The target was the bacterial addiction module toxin RelE.

Target sequence: MKLQYRPAAISDIGKPSDYIADVLKNRSAANRLKSKILAGVSLLGDNPYMGTPLSSRYDGVPEDIRFLVISKQLVFYKVTETGIEVIRVLDGRTDYLVHLFGAEEPE

Starting antibody Fv, numbered sequentially along each chain: VH: QVQLQESGPGLVKPSETLSLTCSISGVSISSYVWSWIRQSPGKGLEWIGYIYNGRNTNYNPSLKSRLTISVDTSKNQFSLKITSVTAADTAVYYCASHRRRRSSGLKYWGQGTPVTVSS VL: EIVLTQSPATLSVSPGGRASLSCRASQSVLDFFSWYQQKPGQAPRLVIYGATNLATDISPRFSGSRSGTDFNLTISRMQSGDFAVYFCQQQVSDPETFGQGTKLEIK

This is the structural model for those sequences.
Amino acid sequence: MKLQYRPAAISDIGKPSDYIADVLKNRSAANRLKSKILAGVSLLGDNPYMGTPLSSRYDGVPEDIRFLVISKQLVFYKVTETGIEVIRVLDGRTDYLVHLFGAEEPE
Amino acid sequence: QVQLQESGPGLVKPSETLSLTCSISGVSISSYVWSWIRQSPGKGLEWIGYIYNGRNTNYNPSLKSRLTISVDTSKNQFSLKITSVTAADTAVYYCASHRRRRSSGLKYWGQGTPVTVSS
Amino acid sequence: EIVLTQSPATLSVSPGGRASLSCRASQSVLDFFSWYQQKPGQAPRLVIYGATNLATDISPRFSGSRSGTDFNLTISRMQSGDFAVYFCQQQVSDPETFGQGTKLEIK
Repeated sequence: MKLQYRPAAISDIGKPSDYIADVLKNRSAANRLKSKILAGVSLLGDNPYMGTPLSSRYDGVPEDIRFLVISKQLVFYKVTETGIEVIRVLDGRTDYLVHLFGAEEPE
Repeated sequence: QVQLQESGPGLVKPSETLSLTCSISGVSISSYVWSWIRQSPGKGLEWIGYIYNGRNTNYNPSLKSRLTISVDTSKNQFSLKITSVTAADTAVYYCASHRRRRSSGLKYWGQGTPVTVSS
Repeated sequence: EIVLTQSPATLSVSPGGRASLSCRASQSVLDFFSWYQQKPGQAPRLVIYGATNLATDISPRFSGSRSGTDFNLTISRMQSGDFAVYFCQQQVSDPETFGQGTKLEIK
């Protein structure tokens, strides 16, 4: 299974861990968060359908998006013909559907 | 108003197929996620799986190889089949549903139907 | 799979008293969390959804709360109809799981 991250997903993983490390001055917590997310995503290679279908929880969303919860972060992904595509990593305490279906951030 | 009712044989022989139907009234089958849940003294409440949009299924991994959940839209019913049953499948079986919206919980339940697996 | 551990297994409360039931999740479930009441010979009945929201036709004597992965159900001014078995449930991750139950009985 090929594992790919969209640019926005890479940024999503970096921003909260950078905040914890740089603003809250807690690099070990920042490293633990990033490591947990990456470890959880790596399990999708052997278990591509382990995530919950988003459309089973919300009407009006694409049927091919699934999610995992890791340390209060929602990892949104698709299972493609060639592997796994990680779309976003969003804080589950926010209005994450708005962020998920808004414009992708190029930065 | 919204009512769910399970039906099917209460006694199934080991190695055979358990087959249950849930009849739905008072709501469109397309608006909800339709679940099967069972309850036994040894295991408590156990999620079996669900179906929505007539074809989208997700199954408990522990049962997945033996499960089929399907919908008959014309009868407003959904069904459960578990193949190769053993005594461990003896339970009260419930159909239940939740809305497709955030954190809704299982609002509607059938009354439950006991199924015994025995020779 | 996410394990929900309820405590205590049995709770004895005098009529008119206050009950507090606990459920702990083995990992984050956000607000995809519900409480159910079950009386003998009946199906479970939804009491609380979204961790804190009162279900339709449930007395406001029932209250749900969350602190991290710890969830509580509180019942004030206990009435005869409140003595039952209570289950917690998570729906954030498939397989959906239930706690083992807390029996609430007359002291």

All structures and binding outcomes described here were computed predictions, not measurements.

## Variant 1

VH N56K/VL Q91T changed a CDR-H2 asparagine that grazed target E63 and a CDR-L3 glutamine whose backbone hydrogen-bonded to target R57. The variant was predicted to bind far less tightly than the starting design, which remained the reference, the best design so far. No reliable complex emerged, and neither mutation could be blamed individually.

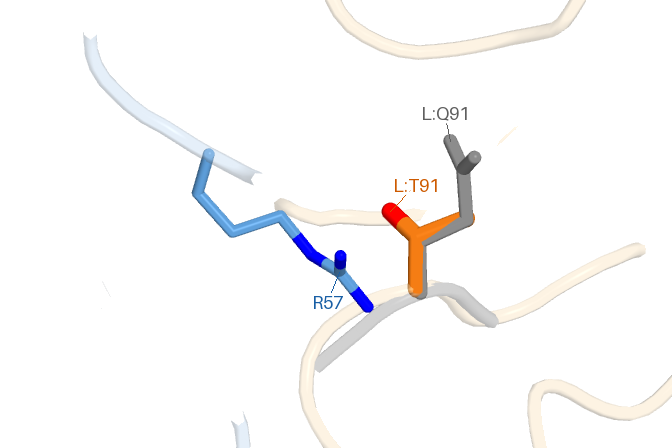
VL Q91T overlaid on the reference pose near target R57, with the old side chain gray, the new one orange and the target blue. Throughout, dashed lines are the polar contacts of just the one model drawn; only those that persist from model to model count as bonds in the text.

## Variant 2

In VH N53G/H98D, the CDR-H2 asparagine had hydrogen-bonded to target E63, and the CDR-H3 histidine had brushed target S56. The pair greatly weakened the modelled interaction. Its geometry was uncertain, but losing the amide partner of E63 or introducing a poorly solvated charge could have contributed.

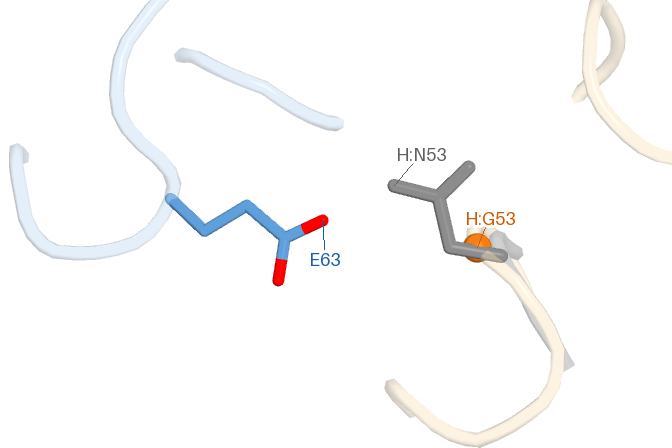
VH N53G near target E63.

## Variant 3

VH V33T replaced a CDR-H1 valine resting against target S56. In the model, it made the binder about as sticky as before and was not kept. Threonine hydrogen-bonded to the S56 backbone, while VL D94 lost its backbone bond to target T52. Similar size probably made the exchange tolerable.

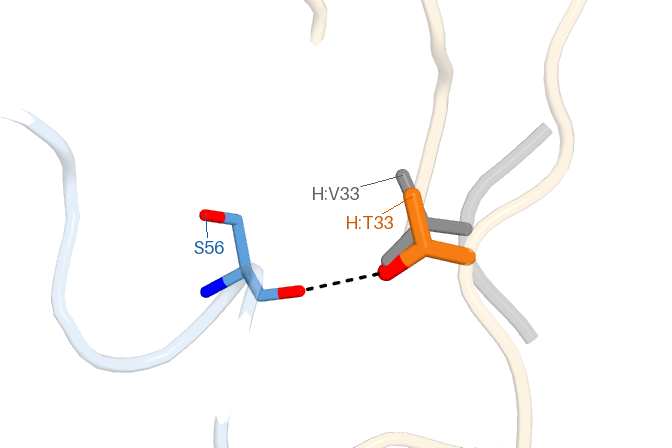
VH V33T beside target S56.

## Variant 4

VH Y50D removed a CDR-H2 tyrosine that both packed against and hydrogen-bonded to target S56. The prediction amounted to a loss for binding. No dependable pose was found, but aspartate was probably too short to replace either the ring's surface or its hydroxyl.

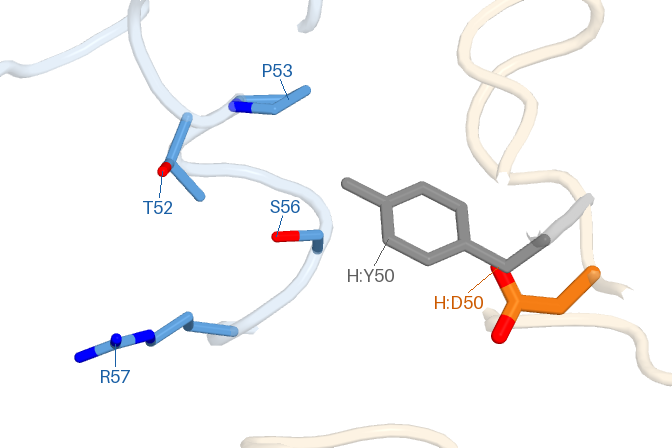
VH Y50D with target T52, P53, S56 and R57.

## Variant 5

VH N56K/VL S93G altered residues in light contact with target E63 and T52, respectively. Relative to the reference, the pair was predicted to be roughly neutral and was set aside. Lysine lay against E63, and glycine made no lasting contact. CDR-H3 gained hydrogen bonds to target R57 as VL F32 and Q91 released it, so gains and losses may have cancelled.

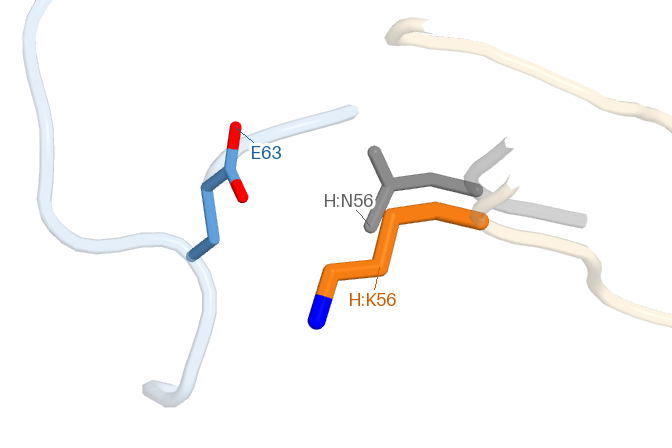
VH N56K beside target E63.

## Variant 6

VL Q91S shortened the glutamine whose backbone bonded to target R57. The binder ended up with about the same predicted affinity, and the reference stood. Serine preserved the backbone bond, suggesting that the glutamine side chain was dispensable.

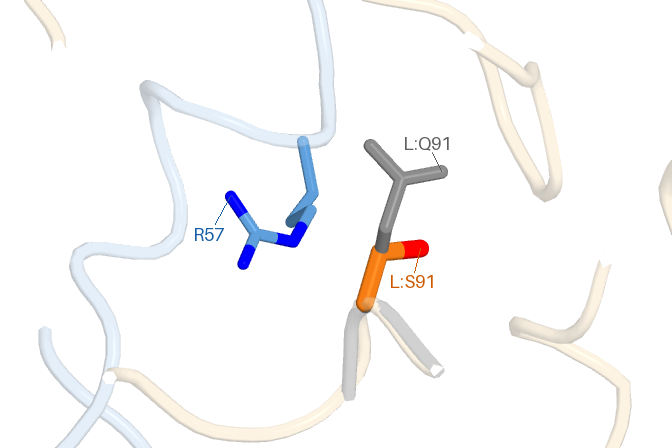
VL Q91S beside target R57.

## Variant 7

VH R55K/R100S replaced arginines that formed salt bridges with target E63 and D59, respectively. VH R100, in CDR-H3, also lay against target Y58 and paired with the D59 backbone. This variant was expected to bind much less tightly than the reference. It could not be placed reliably, though serine's inability to form the D59 salt bridge offered a plausible cause.

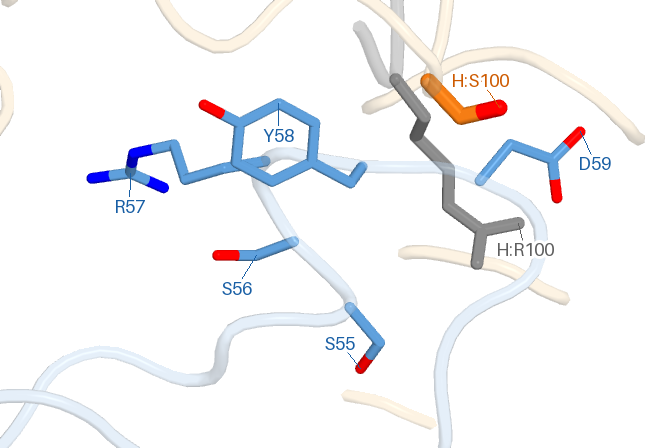
VH R100S overlaid on the reference pose, with target S55 through D59.

## Variant 8

VL L30I/F32T changed CDR-L1, where leucine nestled among target V69, K72, L74 and G92, and phenylalanine met target R57 and Y58. The mutations sharply weakened the computed interaction. No clear binding mode remained; altered branching, loss of the ring, or both may have spoiled the packing.

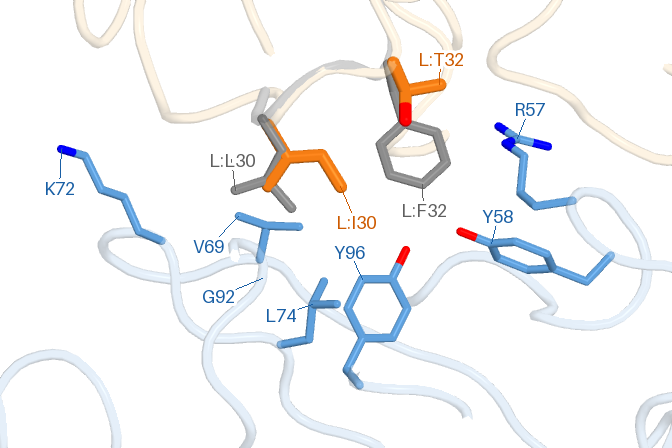
VL L30I/F32T overlaid on the reference pose, with target R57, Y58, V69, K72, L74, G92 and Y96.

## Variant 9

VL S93G alone removed a CDR-L3 side chain at the fringe of target T52. It made the modelled binder far stickier, and this variant became the reference.

Glycine itself held no steady contact. VH R101 and R102 gained backbone hydrogen bonds to target R57, while the bond from VL Q91 to R57, the backbone pairing of VH R100 with target D59 and the contact of VL L30 with target G92 disappeared. Glycine's conformational freedom may have let the loops settle better around R57. Comparison with variant 5 implied that VH N56K had masked this benefit.

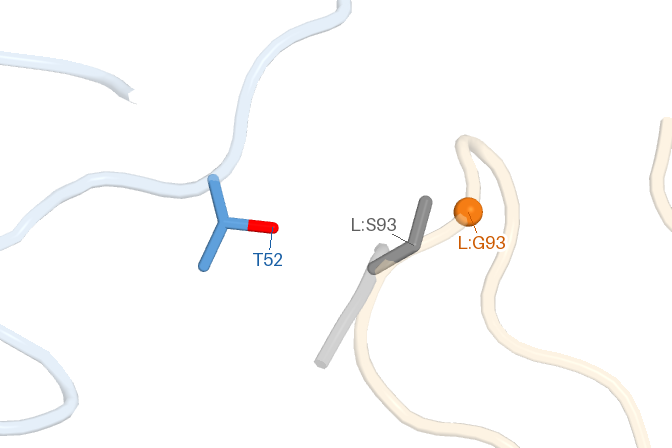
VL S93G near target T52.

## Variant 10

VH R100S/VL F32K removed an arginine that engaged target D59 and the S55 backbone, and a ring now seated against target R57, F67 and V69. The pair was predicted to be strongly detrimental. No trustworthy pose resulted, but a lost salt bridge and a lysine beside hydrophobic and positive groups were both plausible liabilities.

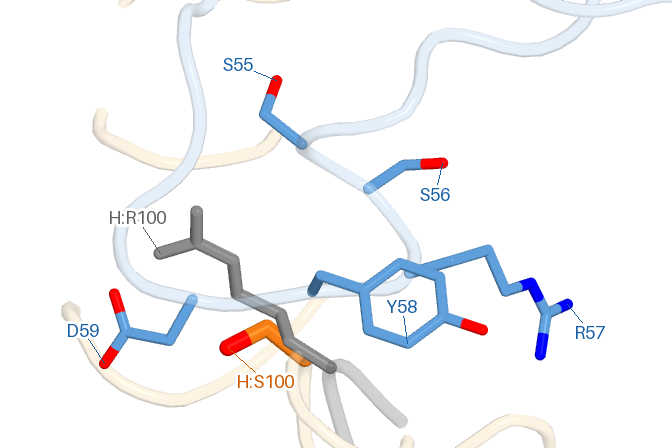
VH R100S overlaid on the reference pose, with target S55 through D59.

## Variant 11

VH N56I/R100H replaced an asparagine now hydrogen-bonded to target E63 and the arginine paired with target D59. Predicted binding ended up far worse, with the contacts unresolved. Isoleucine's lack of a polar group and histidine's shorter reach and usually neutral state could each have mattered.

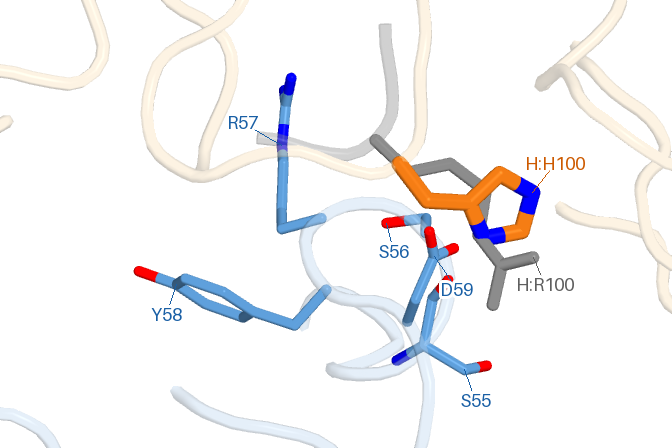
VH R100H with target S55 through D59.

## Variant 12

VH R55W/VL F32L exchanged the arginine bridging to target E63 and the ring against target R57, F67 and V69. The variant was predicted to bind far more loosely than the reference. Without a credible pose, tryptophan's bulk and leucine's smaller surface remained only possible explanations.

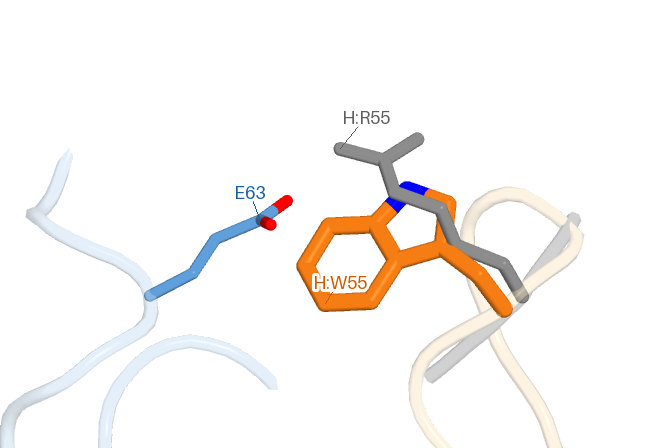
VH R55W overlaid on the reference pose near target E63.

## Variant 13

VL L30F/V92I enlarged the leucine against target V69, K72 and L74, and a CDR-L3 valine that touched target F67 and V69 and bonded through its backbone to target T52. The pair severely weakened the predicted interaction. No settled complex emerged, perhaps because this hydrophobic patch had little room for extra bulk.

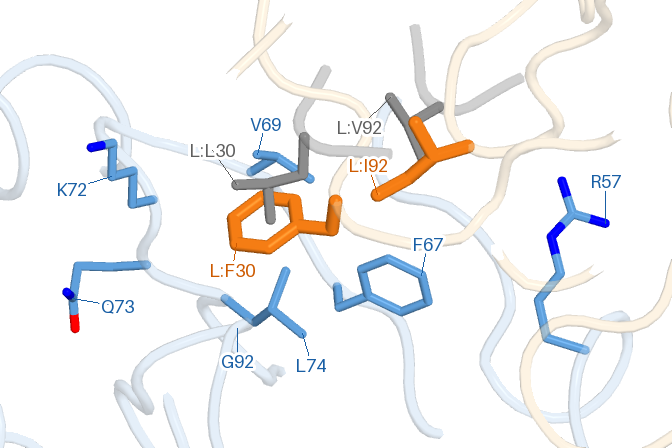
VL L30F/V92I with target R57, F67, V69, K72, Q73, L74 and G92.

## Variant 14

VH N56K/VL V29I changed the asparagine bonded to target E63 and a CDR-L1 valine that skimmed target V69. In the model, the binder became much less sticky. Lysine leaned on E63 without a hydrogen bond, and isoleucine stayed peripheral. Target R57 lost a backbone bond from VH R101 and its packing with VL F32. Variants 5 and 9 pointed toward the lysine, although V29I was never tested alone.

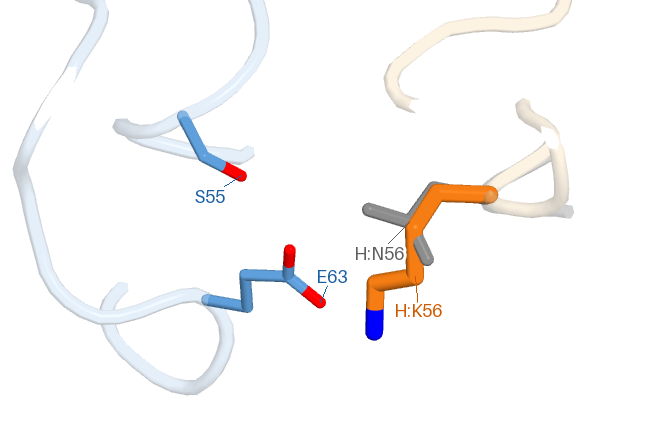
VH N56K with target S55 and E63.

## Variant 15

VH R55K/R102G changed the salt-bridge partner of target E63 and a CDR-H3 arginine that contacted target Y58, G92 and Y96 while its backbone bonded to target R57. The prediction was a gain for binding, and this variant became the reference.

Lysine made no persistent contact, while glycine retained the backbone bonds. VH H98 now packed against and hydrogen-bonded to R57, although VH R101 and S104 lost bonds to that residue and VH N56 lost its bond to E63. Glycine may have eased the fit of CDR-H3, but neither mutation was isolated.

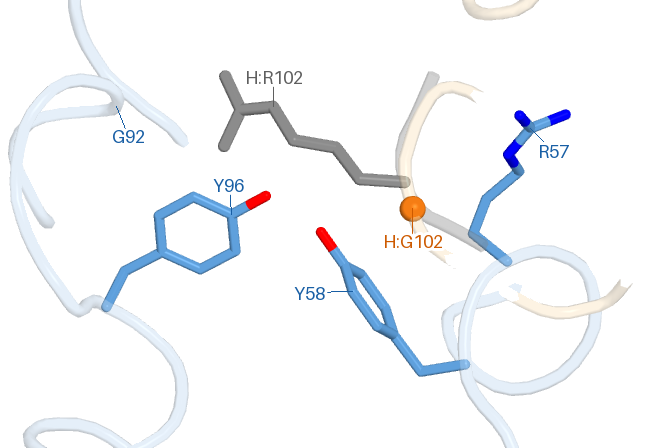
VH R102G with target R57, Y58, G92 and Y96.

## Variant 16

VH V33S/H98W replaced the valine against target S56 and the histidine holding target R57. The pair was predicted to be detrimental relative to the reference. Both new residues bonded to the S56 backbone, and tryptophan still touched R57 but made no hydrogen bond to it. VH Y52 and N53 shifted, losing their bonds to target S55 and E63, respectively. The new contacts apparently compensated poorly for the old.

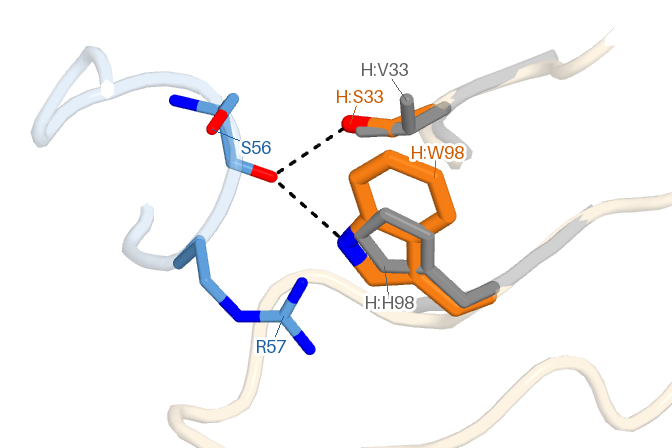
VH V33S/H98W with target S56 and R57.

## Variant 17

VH Y52N/R101A changed a CDR-H2 tyrosine that covered target S55 and S56, hydrogen-bonding to S55, and a CDR-H3 arginine paired backbone to backbone with target R57. Computed binding ended up much poorer, with no convincing pose. Because alanine could in principle keep a backbone bond, the lost ring was the likelier, though unproven, cause.

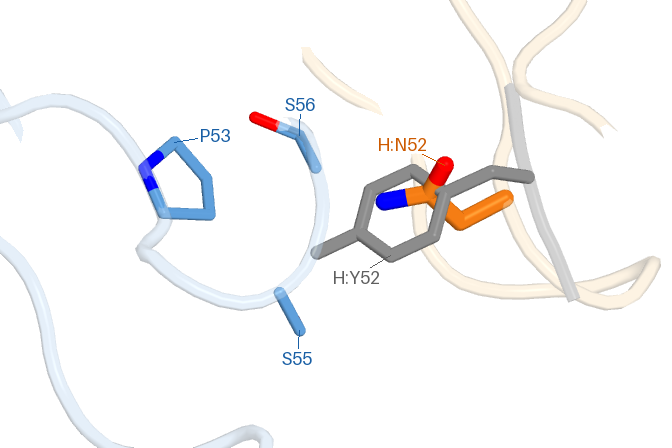
VH Y52N overlaid on the reference pose, with target P53, S55 and S56.

## Variant 18

VH N56I/G102R altered an asparagine again only grazing target E63 and the glycine whose backbone held target R57. The variant was expected to bind less tightly than the reference. Isoleucine rested against E63, and arginine kept the backbone bonds while recovering contacts with target Y58, G92 and Y96. These added contacts did not explain the decline.

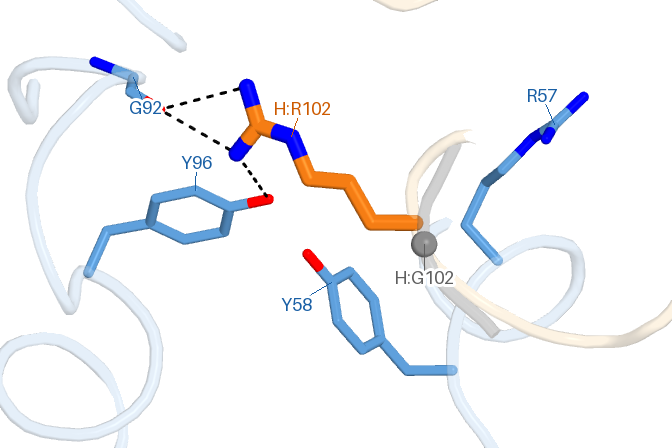
VH G102R with target R57, Y58, G92 and Y96.

## What the predictions favored

The best design was variant 15, carrying VH R55K/R102G and VL S93G. It had a confidently modelled interface and was predicted to bind far better than the start.

Final sequence: VH: QVQLQESGPGLVKPSETLSLTCSISGVSISSYVWSWIRQSPGKGLEWIGYIYNGKNTNYNPSLKSRLTISVDTSKNQFSLKITSVTAADTAVYYCASHRRRGSSGLKYWGQGTPVTVSS VL: EIVLTQSPATLSVSPGGRASLSCRASQSVLDFFSWYQQKPGQAPRLVIYGATNLATDISPRFSGSRSGTDFNLTISRMQSGDFAVYFCQQQVGDPETFGQGTKLEIK

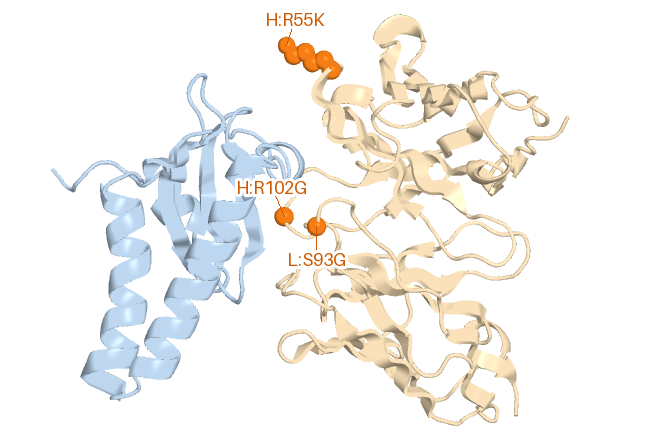
The final complex, with the target pale blue, the binder pale orange and the side chains changed from the start as orange spheres.

The predictions favored a binder fitted closely around target S55 through D59. Target R57 was held by VH H98 and the backbone of VH R101, G102 and S104, while the long, positive side chain of VH R100 reached target D59. Tyrosines at VH 50 and 52 supplied rings and hydroxyls to target S55 and S56, beside a small branched residue at VH 33. VH N53 gave target E63 a polar partner, and the salt bridge from VH 55 appeared dispensable. Hydrophobic VL L30, F32 and V92 covered the target strand residues F67, V69 and L74.

Glycine at VL 93 gave the clearest predicted gain despite making no steady contact, suggesting that loop fit mattered more than added contacts. Glycine at VH 102 was favored together with lysine at VH 55.

The predictions disfavored aspartate at VH 50 and, by inference, lysine at VH 56. Every variant that replaced VH Y52, N53, H98 or R100, put isoleucine at VH 56, or changed VL L30, F32 or V92 also fared worse, although those warnings rested on paired mutations.